# Side-chain substitutions in a minibinder against a Bacteroidota sigma-70 factor

The target was an RNA polymerase sigma-70 factor from Bacteroidota, a member of the family that directs bacterial RNA polymerase to promoters. The site was largely helical, with hydrophobic side chains bordered by charged and polar ones.

Target sequence, possibly a single domain of the protein: MNIHTENIIADIRRGNKQAFKKLFDDYYPILCVFASHYIEDKEVCKDIAQDVLLAYWERKEDFDNILKVKSFLYTVTRNKCLNHLKHEQLDIPNFSGQEEFDSGFEAAIIEQETFHMVRKAVEELPNQMRNIILYSMKGLKNHEIADKLQISEGTVHTLKKFAYRKLRESLKGINYTLLLFLCK

Starting design, a 92-residue minibinder: MDLSFEEKVKAGSKVLAIVIKANAEGLEELAPELAFLILFLPPKQFKKALKEFKKIVKKLNTENAEEIAKALEKLIREAFKILDDDDDDDDD

Predicted structure:
């Protein structure tokens, strides 16, 4: 959990490619969705997210903690998105786009970090609880979940409550420090 | 008609960001509960709660943070009661 996060940055700093792959797999989709707040073209968002993660790898020795790494990933992604919009708009005279596209930066980070924490917490649930939560997030009602998993509706109800309690505890770790750090 | 999961998270994160940026004692402690409700309230109940959350956070500039925290805490408790009672997502 926190130990793995702290160790992963140190491992990446030392050049461990497997540790970098784990972080890449976590953050690539996050940065794609984050970039989509600025850019509609999904292929451009994917290219930017990949470029940012590779830039982190090339500069891995500069980072000694996860907070600095997250700050880099979001800040550079935003900057690349804004630069992309500027280049598109250099073919359209008289556009000053940066001020118009920078609103909501903090909310977008909160959105992605909250989703990241929930995804990790759901993955750590026992298998049956995890499956119940995943179906519930897709919109299935308790009786439909019970049918899919071939368990009683009462069991779905009970396990869902236990899963919610575990997920609420995981979300108590929302990291306000990242937001305040980025405001510098 | 109902909000998608992505739409819930997007709308709710704006409220959450306001609460976190206020950096006021009492409000910060409510952020994890708001994050949970954003993710797990069914879309209909989330839509109702979001309207009330927005009304409350608008007052941060005009009322003291303690009163706003109490109002948010009450709304959060009400939302959790709805979540506990809503096994099948049925309306009466």

In the starting model, binder helix 1 lay against target residues A107, I110, E111 and F115, while helix 2 met the target's V118, M137, L167 and L171. Helix 4 rested on the target's Y164 and R168, and an acidic tail reached its N142. Throughout, residues numbered above 100 belong to the target and the others to the binder.

All structures and outcomes described here were computed, with designs judged at the modelled interface, and none was measured. Each trial altered the running best, initially the starting design, and its substitutions were carried forward only if it improved on that design.

## Trial 1: A35E/F36D

Two acidic residues were placed in binder helix 2, where A35 had grazed the target's T114 and L171 and F36 had lain against Y164, L167, R168 and L171. The variant was predicted to bind much more weakly than the starting design. No reliable complex emerged, plausibly because burying carboxylates on a largely hydrophobic surface is costly.

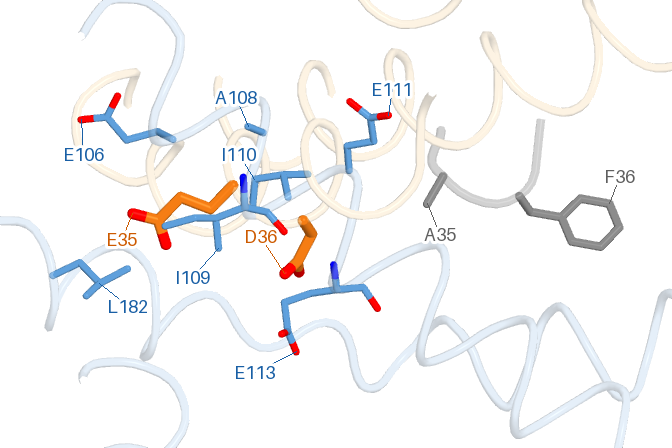
A35E/F36D laid onto the earlier pose, with old side chains gray, new ones orange and target residues, including I110, E111 and E113, blue. Dashes in these pictures mark polar contacts in a single prediction; the text counts only contacts that most of the models share.

## Trial 2: E6P/P32T

The binder's E6, which had no stable target contact, became proline, and P32, which touched the target's K172, became threonine. This design was predicted to bind more tightly and became the running best.

The pose shifted, with T32 meeting the target's Y176 and P6 brushing F115. The binder's F5 gained contact with V118, V9 reached T114, and E28 hydrogen-bonded to the Y176 backbone, while F36 left Y164 and R168. The benefit may have come from this reseating, although neither substitution was tested alone.

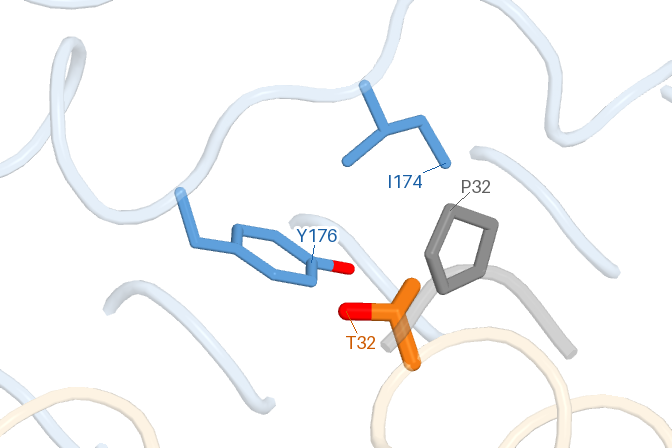
P32T beside target residues I174 and Y176, with the old binder laid onto the new pose.

## Trial 3: S13K/L39A

Lysine replaced the binder's S13, which sat against the target's I110 and E111, and alanine replaced L39, which lightly touched T114, V118 and M137. The pair was predicted to bind far more weakly, and the binder could not be placed with confidence. Lysine may have crowded helix 1 against the target, or alanine may have left a gap beside helix 2.

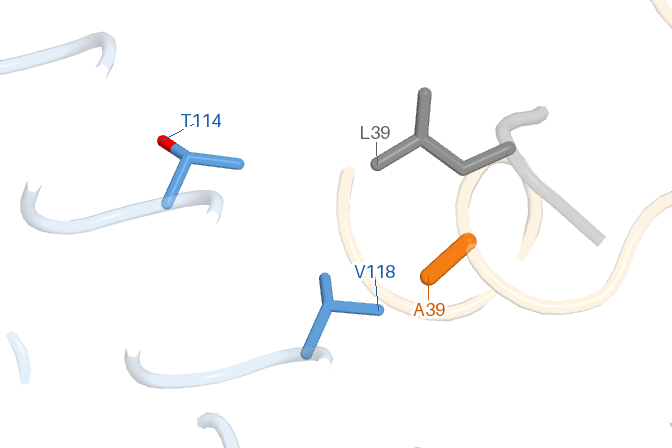
L39A laid onto the earlier pose, near target residues T114 and V118.

## Trial 4: E33D/F40Y

This trial shortened the binder's E33, a salt-bridge partner of the target's R168, and added a hydroxyl to F40, which nestled among V118, V122, I133, M137 and L167. Although both changes were conservative, the design was predicted to bind much more weakly. Without a dependable pose the cause remained uncertain, but aspartate may have fallen short of R168, and a hydroxyl would be poorly accommodated in so nonpolar a pocket.

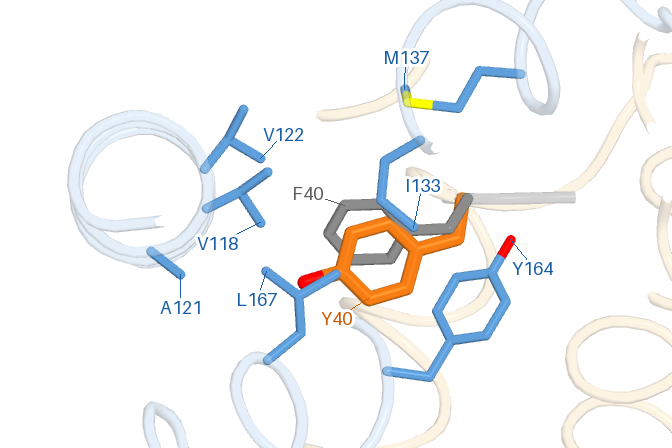
F40Y laid onto the earlier pose, among target residues including V118, I133, M137 and L167.

## Trial 5: L16S/F36W

The binder's L16, in contact with the target's I110 and Y176, became serine, while F36, against V118, L167 and L171, became tryptophan. The resulting binder was predicted to bind far more weakly and had no well-defined placement. Lost hydrophobic surface at position 16 and excess bulk at position 36 were both plausible causes.

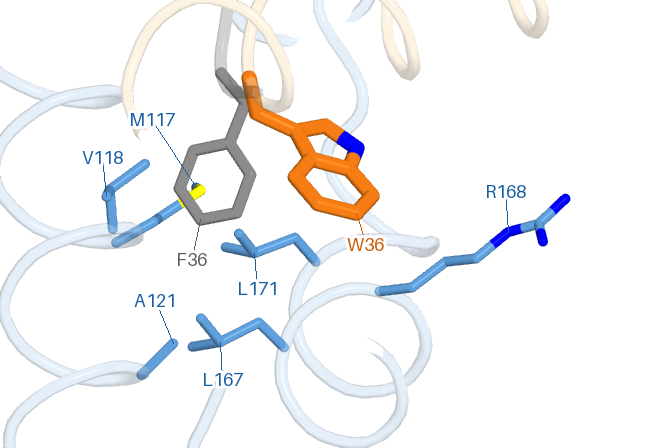
F36W with target residues including V118, L167, R168 and L171.

## Trial 6: S13F/F36Y

Phenylalanine replaced the binder's S13, beside the target's I110 and E111, and tyrosine replaced F36, beside V118, L167 and L171. The prediction was that this variant would bind much more weakly.

F13 nevertheless touched the target's A107, I110 and E111, and Y36 lay among T114, V118, L171 and I174 and hydrogen-bonded to Y176. Elsewhere, the binder's L16 lost I110 and D86 lost its packing against N142, suggesting that the larger side chains made their contacts at the expense of the wider fit.

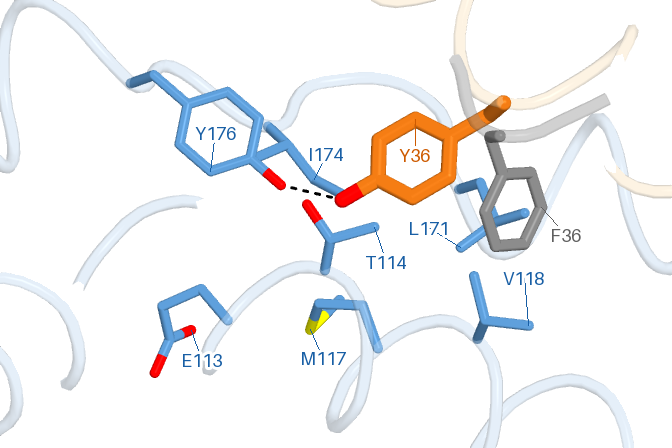
F36Y with target residues including T114, V118, L171, I174 and Y176.

## Trial 7: K10R/F36L/D85N/D88E

Before these substitutions, the binder's K10 rested on the target's E111, and F36 on V118, L167 and L171. In the tail, D85 skimmed the target's H157 and D88 had no regular partner. Predicted to bind more tightly, the new design became the running best.

R10 formed a salt bridge with the target's E111, and E88 formed another with K160. L36 met I174, while N85 still only skimmed H157. The new charge pairs may have outweighed losses that included the hydrogen bond from the binder's E28, but individual contributions could not be separated.

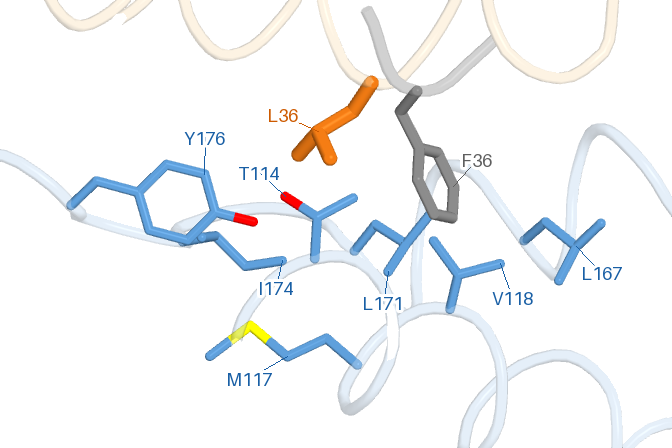
F36L with target residues including V118, L167, L171 and I174.

## Trial 8: P6L/E28D/L39A/D90S

Of the binder residues changed here, P6 lay on the target's F115. The others made only glancing contacts, E28 with T177, L39 with T114 and V118, and D90 with K141. The variant was predicted to bind far more weakly.

L6 and D28 kept the same partners and S90 grazed the target's E153, but A39 had no stable contact. Its binder neighbours L36 and F40 lost I174 and L171, respectively, so L39 may have supported the packing of helix 2.

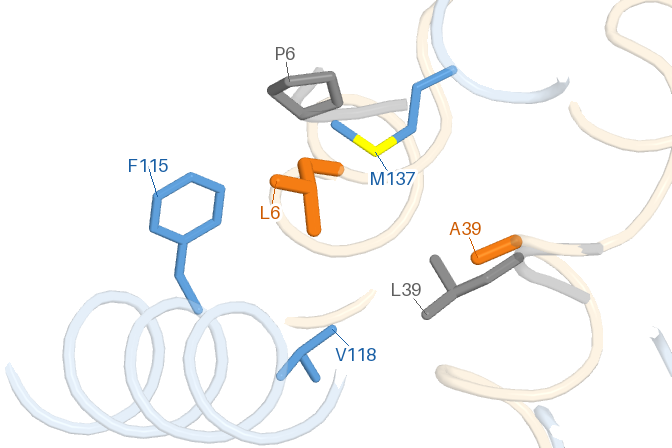
P6L/L39A near target residues F115, V118 and M137, with the old binder laid onto the new pose.

## Trial 9: F5I/E88S

Isoleucine replaced the binder's F5, which spanned the target's F115, V118 and M137, and serine replaced E88, which paired with K160. This design was predicted to bind more weakly. I5 retained F115 and M137 but missed V118, and S88 could not maintain the salt bridge. Either loss could have accounted for the decline.

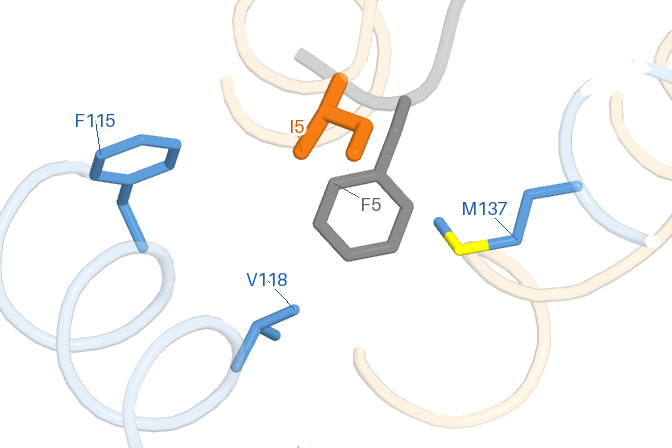
F5I with target residues F115, V118 and M137.

## Trial 10: R10I/D86Q

Two charged binder residues were made neutral. R10 had formed a salt bridge with the target's E111, while D86 had hydrogen-bonded to N142 and H157 and paired with K160. The binder was then predicted to bind much more weakly.

In a shifted pose, I10 lay on the target's F115, Q86 had no lasting contact, and the binder's F5 lost M137. The original polar interactions had probably helped to hold the binder in register.

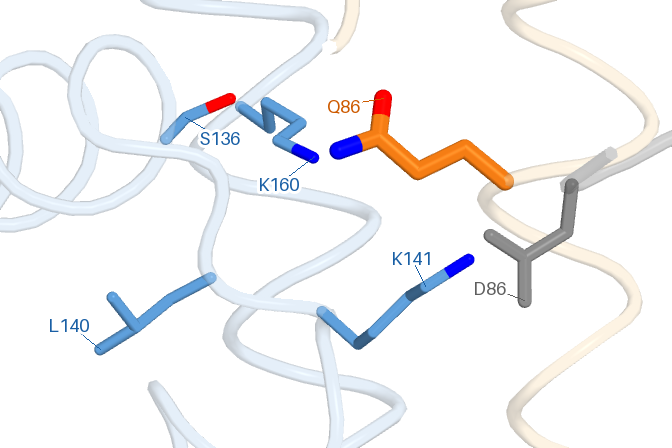
D86Q near target residues S136, L140, K141 and K160, with the old binder laid onto the new pose.

## Trial 11: P6V/V9M/S13H/D86H

In binder helix 1, P6 had touched the target's F115, V9 had covered E111, T114 and F115, and S13 had met I110 and E111. In the tail, D86 had engaged N142, H157 and K160. With all four replaced, the design was predicted to bind far more weakly.

V6 lost steady contact, M9 kept only F115, and H86 merely brushed N142 and H157. A new hydrogen bond from H13 to the target's T114 apparently could not compensate.

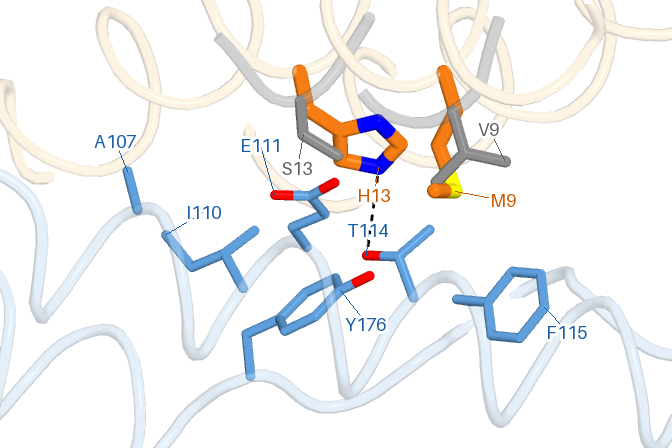
V9M/S13H with target residues including I110, E111, T114 and F115.

## Trial 12: E33Q/L83E

The binder's E33, paired with the target's R168, became glutamine, and L83 in helix 4, resting on Y164, became glutamate. This combination was predicted to bind much more weakly. Neither new residue held a target contact, consistent with glutamine lacking the charge to pair with arginine and glutamate being a poor partner for an aromatic face.

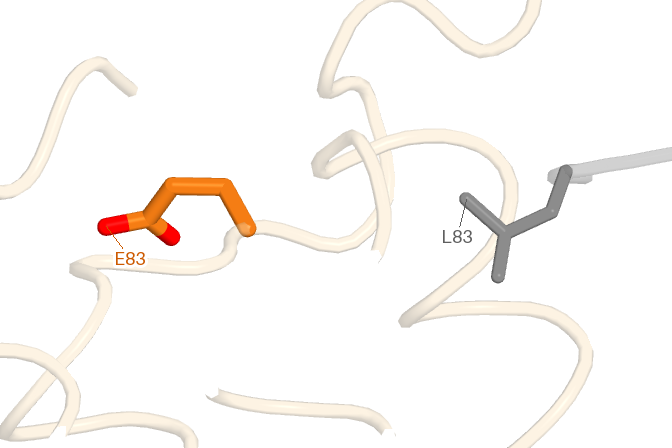
L83E, with the old binder laid onto the new pose and no target residue near enough to be drawn.

## Trial 13: P6G/S13L/K14R/E28D

Before substitution, the binder's P6 contacted the target's F115 and S13 contacted I110 and E111, while K14 just reached A107 and E28 just reached T177. The variant was predicted to bind far more weakly and gave no trustworthy pose. Glycine may have loosened helix 1, and leucine may have been too large for position 13.

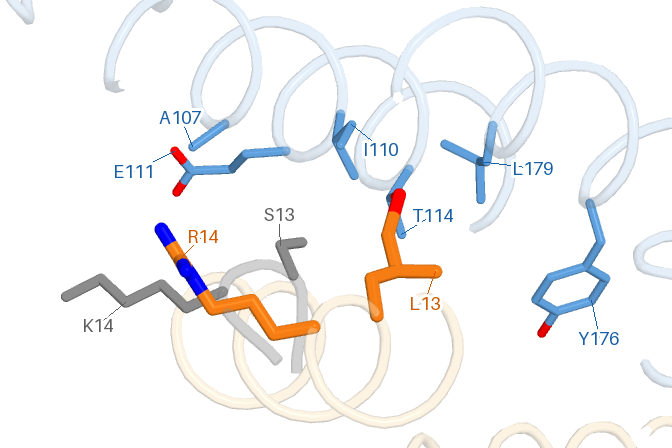
S13L/K14R with target residues including A107, I110, E111 and T114.

## Trial 14: S13I/D91E

Isoleucine replaced the binder's S13, against the target's I110 and E111, and glutamate replaced D91, a tail residue without a stable partner. Again the design was predicted to bind much more weakly, with its placement unresolved. Because the tail change was mild, crowding at position 13 was the likelier cause, in keeping with the earlier enlargements there.

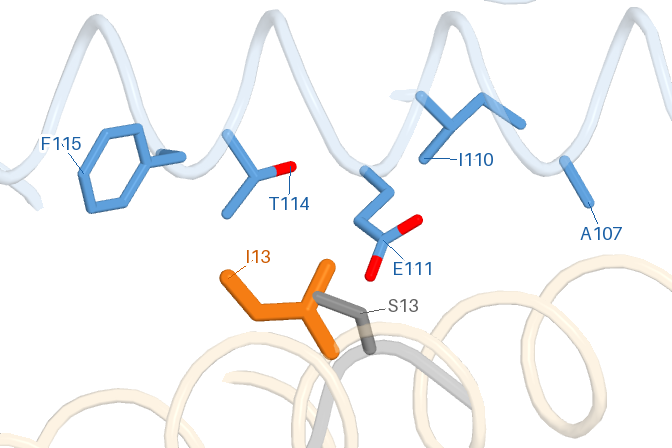
S13I with target residues A107, I110, E111, T114 and F115.

## Trial 15: F5I/A17V

The binder's F5, on the target's F115, V118 and M137, became isoleucine, and A17, on A107, became valine. The result was predicted to bind more weakly, even though V17 added contacts with the target's E106 and I110. As in trial 9, I5 missed V118, which suggested that the reach of the aromatic ring mattered.

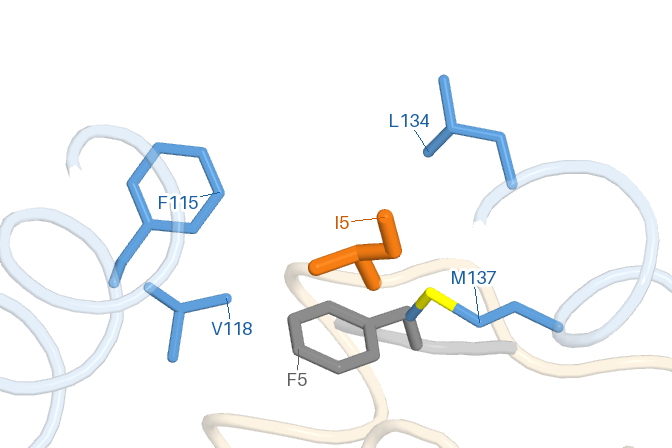
F5I with target residues F115, V118, L134 and M137.

## Trial 16: P6R/F80W

Arginine replaced the binder's P6, which lay on the target's F115, and tryptophan replaced F80 in helix 4, which lay on R165 and R168. This variant was predicted to bind more tightly and was carried forward as the running best.

R6 kept the F115 contact while adding a salt bridge to the target's E111 and a hydrogen bond to Q112. W80 rested against Y164 and R168. Arginine's combination of a nonpolar stem and charged tip, the broader indole ring, or both could have supplied the gain.

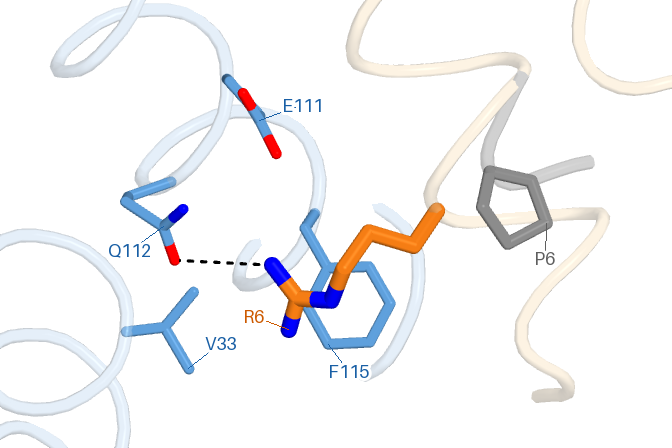
P6R with target residues including E111, Q112 and F115.

## Trial 17: E28A/L39I

Both substitutions lay in binder helix 2, where E28 had grazed the target's T177 and L39 had grazed T114, V118 and M137. The design was predicted to bind more weakly.

I39 settled against V118, and the binder's L16 and I20 gained I110, but R6 lost its salt bridge with the target's E111 and S13 its hydrogen bond to the E111 backbone. The β-branched isoleucine may have altered how the two helices sat on the target.

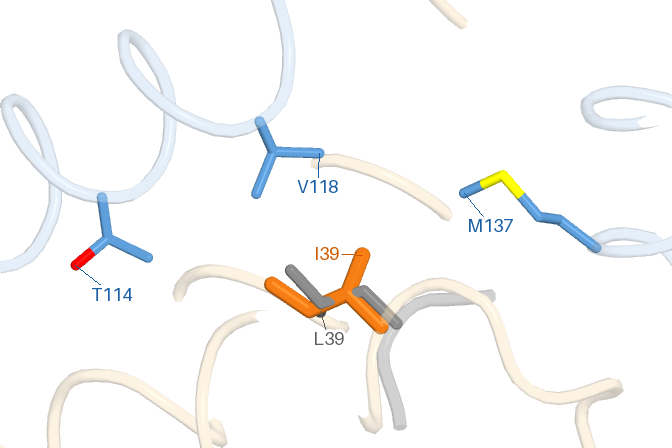
L39I with target residues T114, V118 and M137.

## Trial 18: E28A/L60M

Alanine again replaced the binder's E28, near the target's T177, and methionine replaced L60, a helix 3 residue with no consistent target contact. The variant was predicted to bind about as tightly as the running best and was not retained. A28 still grazed T177, and M60 found no partner. This tolerance of E28A pointed to L39I as the likelier cause of the preceding decline.

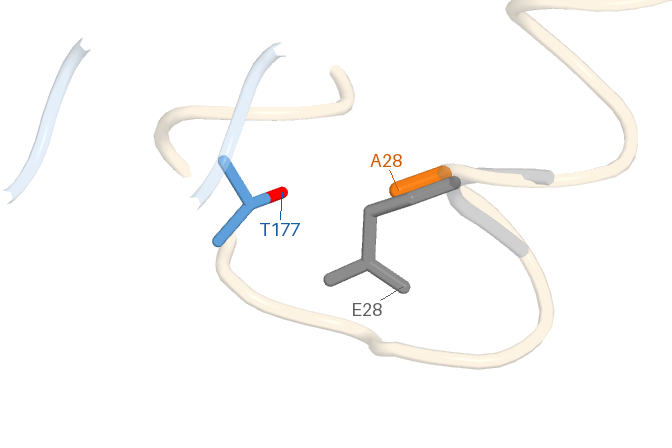
E28A beside target residue T177.

## The design carrying E6R/K10R/P32T/F36L/F80W/D85N/D88E

The overall best design came from trial 16 and built on trials 2 and 7, with position 6 passing through proline to arginine. It was predicted to bind much more tightly than the starting design, and its interface was modelled with confidence.

Final sequence: MDLSFREKVRAGSKVLAIVIKANAEGLEELATELALLILFLPPKQFKKALKEFKKIVKKLNTENAEEIAKALEKLIREAWKILDNDDEDDDD

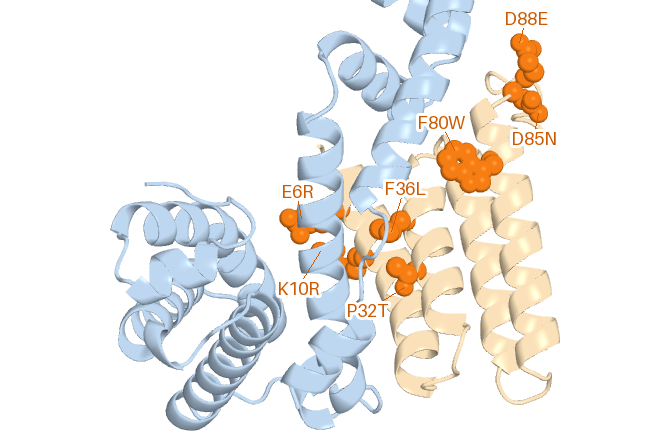
The whole final complex, with the target pale blue, the binder pale orange and side chains that differ from the start shown as orange spheres.

Because substitutions were always made in groups, the preferences of single positions remained inferences. The predictions favored a hydrophobic centre, with binder phenylalanines at position 5, against the target's F115, V118 and M137, and at position 40, among V118, I133, M137, L167 and L171. The binder's V9, L16, I20 and T32 extended this surface from the target's T114 to Y176, while W80 and L83 covered Y164. Leucine was retained at binder positions 36 and 39, although neither was a main contact in the final model.

Around that centre, the predictions favored complementary polar groups: binder arginines at positions 6 and 10 for the target's E111, glutamate at 33 for R168, and aspartate at 86 for N142 and H157. Position 13 appeared to need a side chain as small as serine. The designs to avoid, all predicted to bind more weakly, were those that enlarged S13, replaced F5 or L39, put polar or bulkier groups at positions 36 or 40, made L16 or L83 polar, or removed the charges of R10, E33 or D86.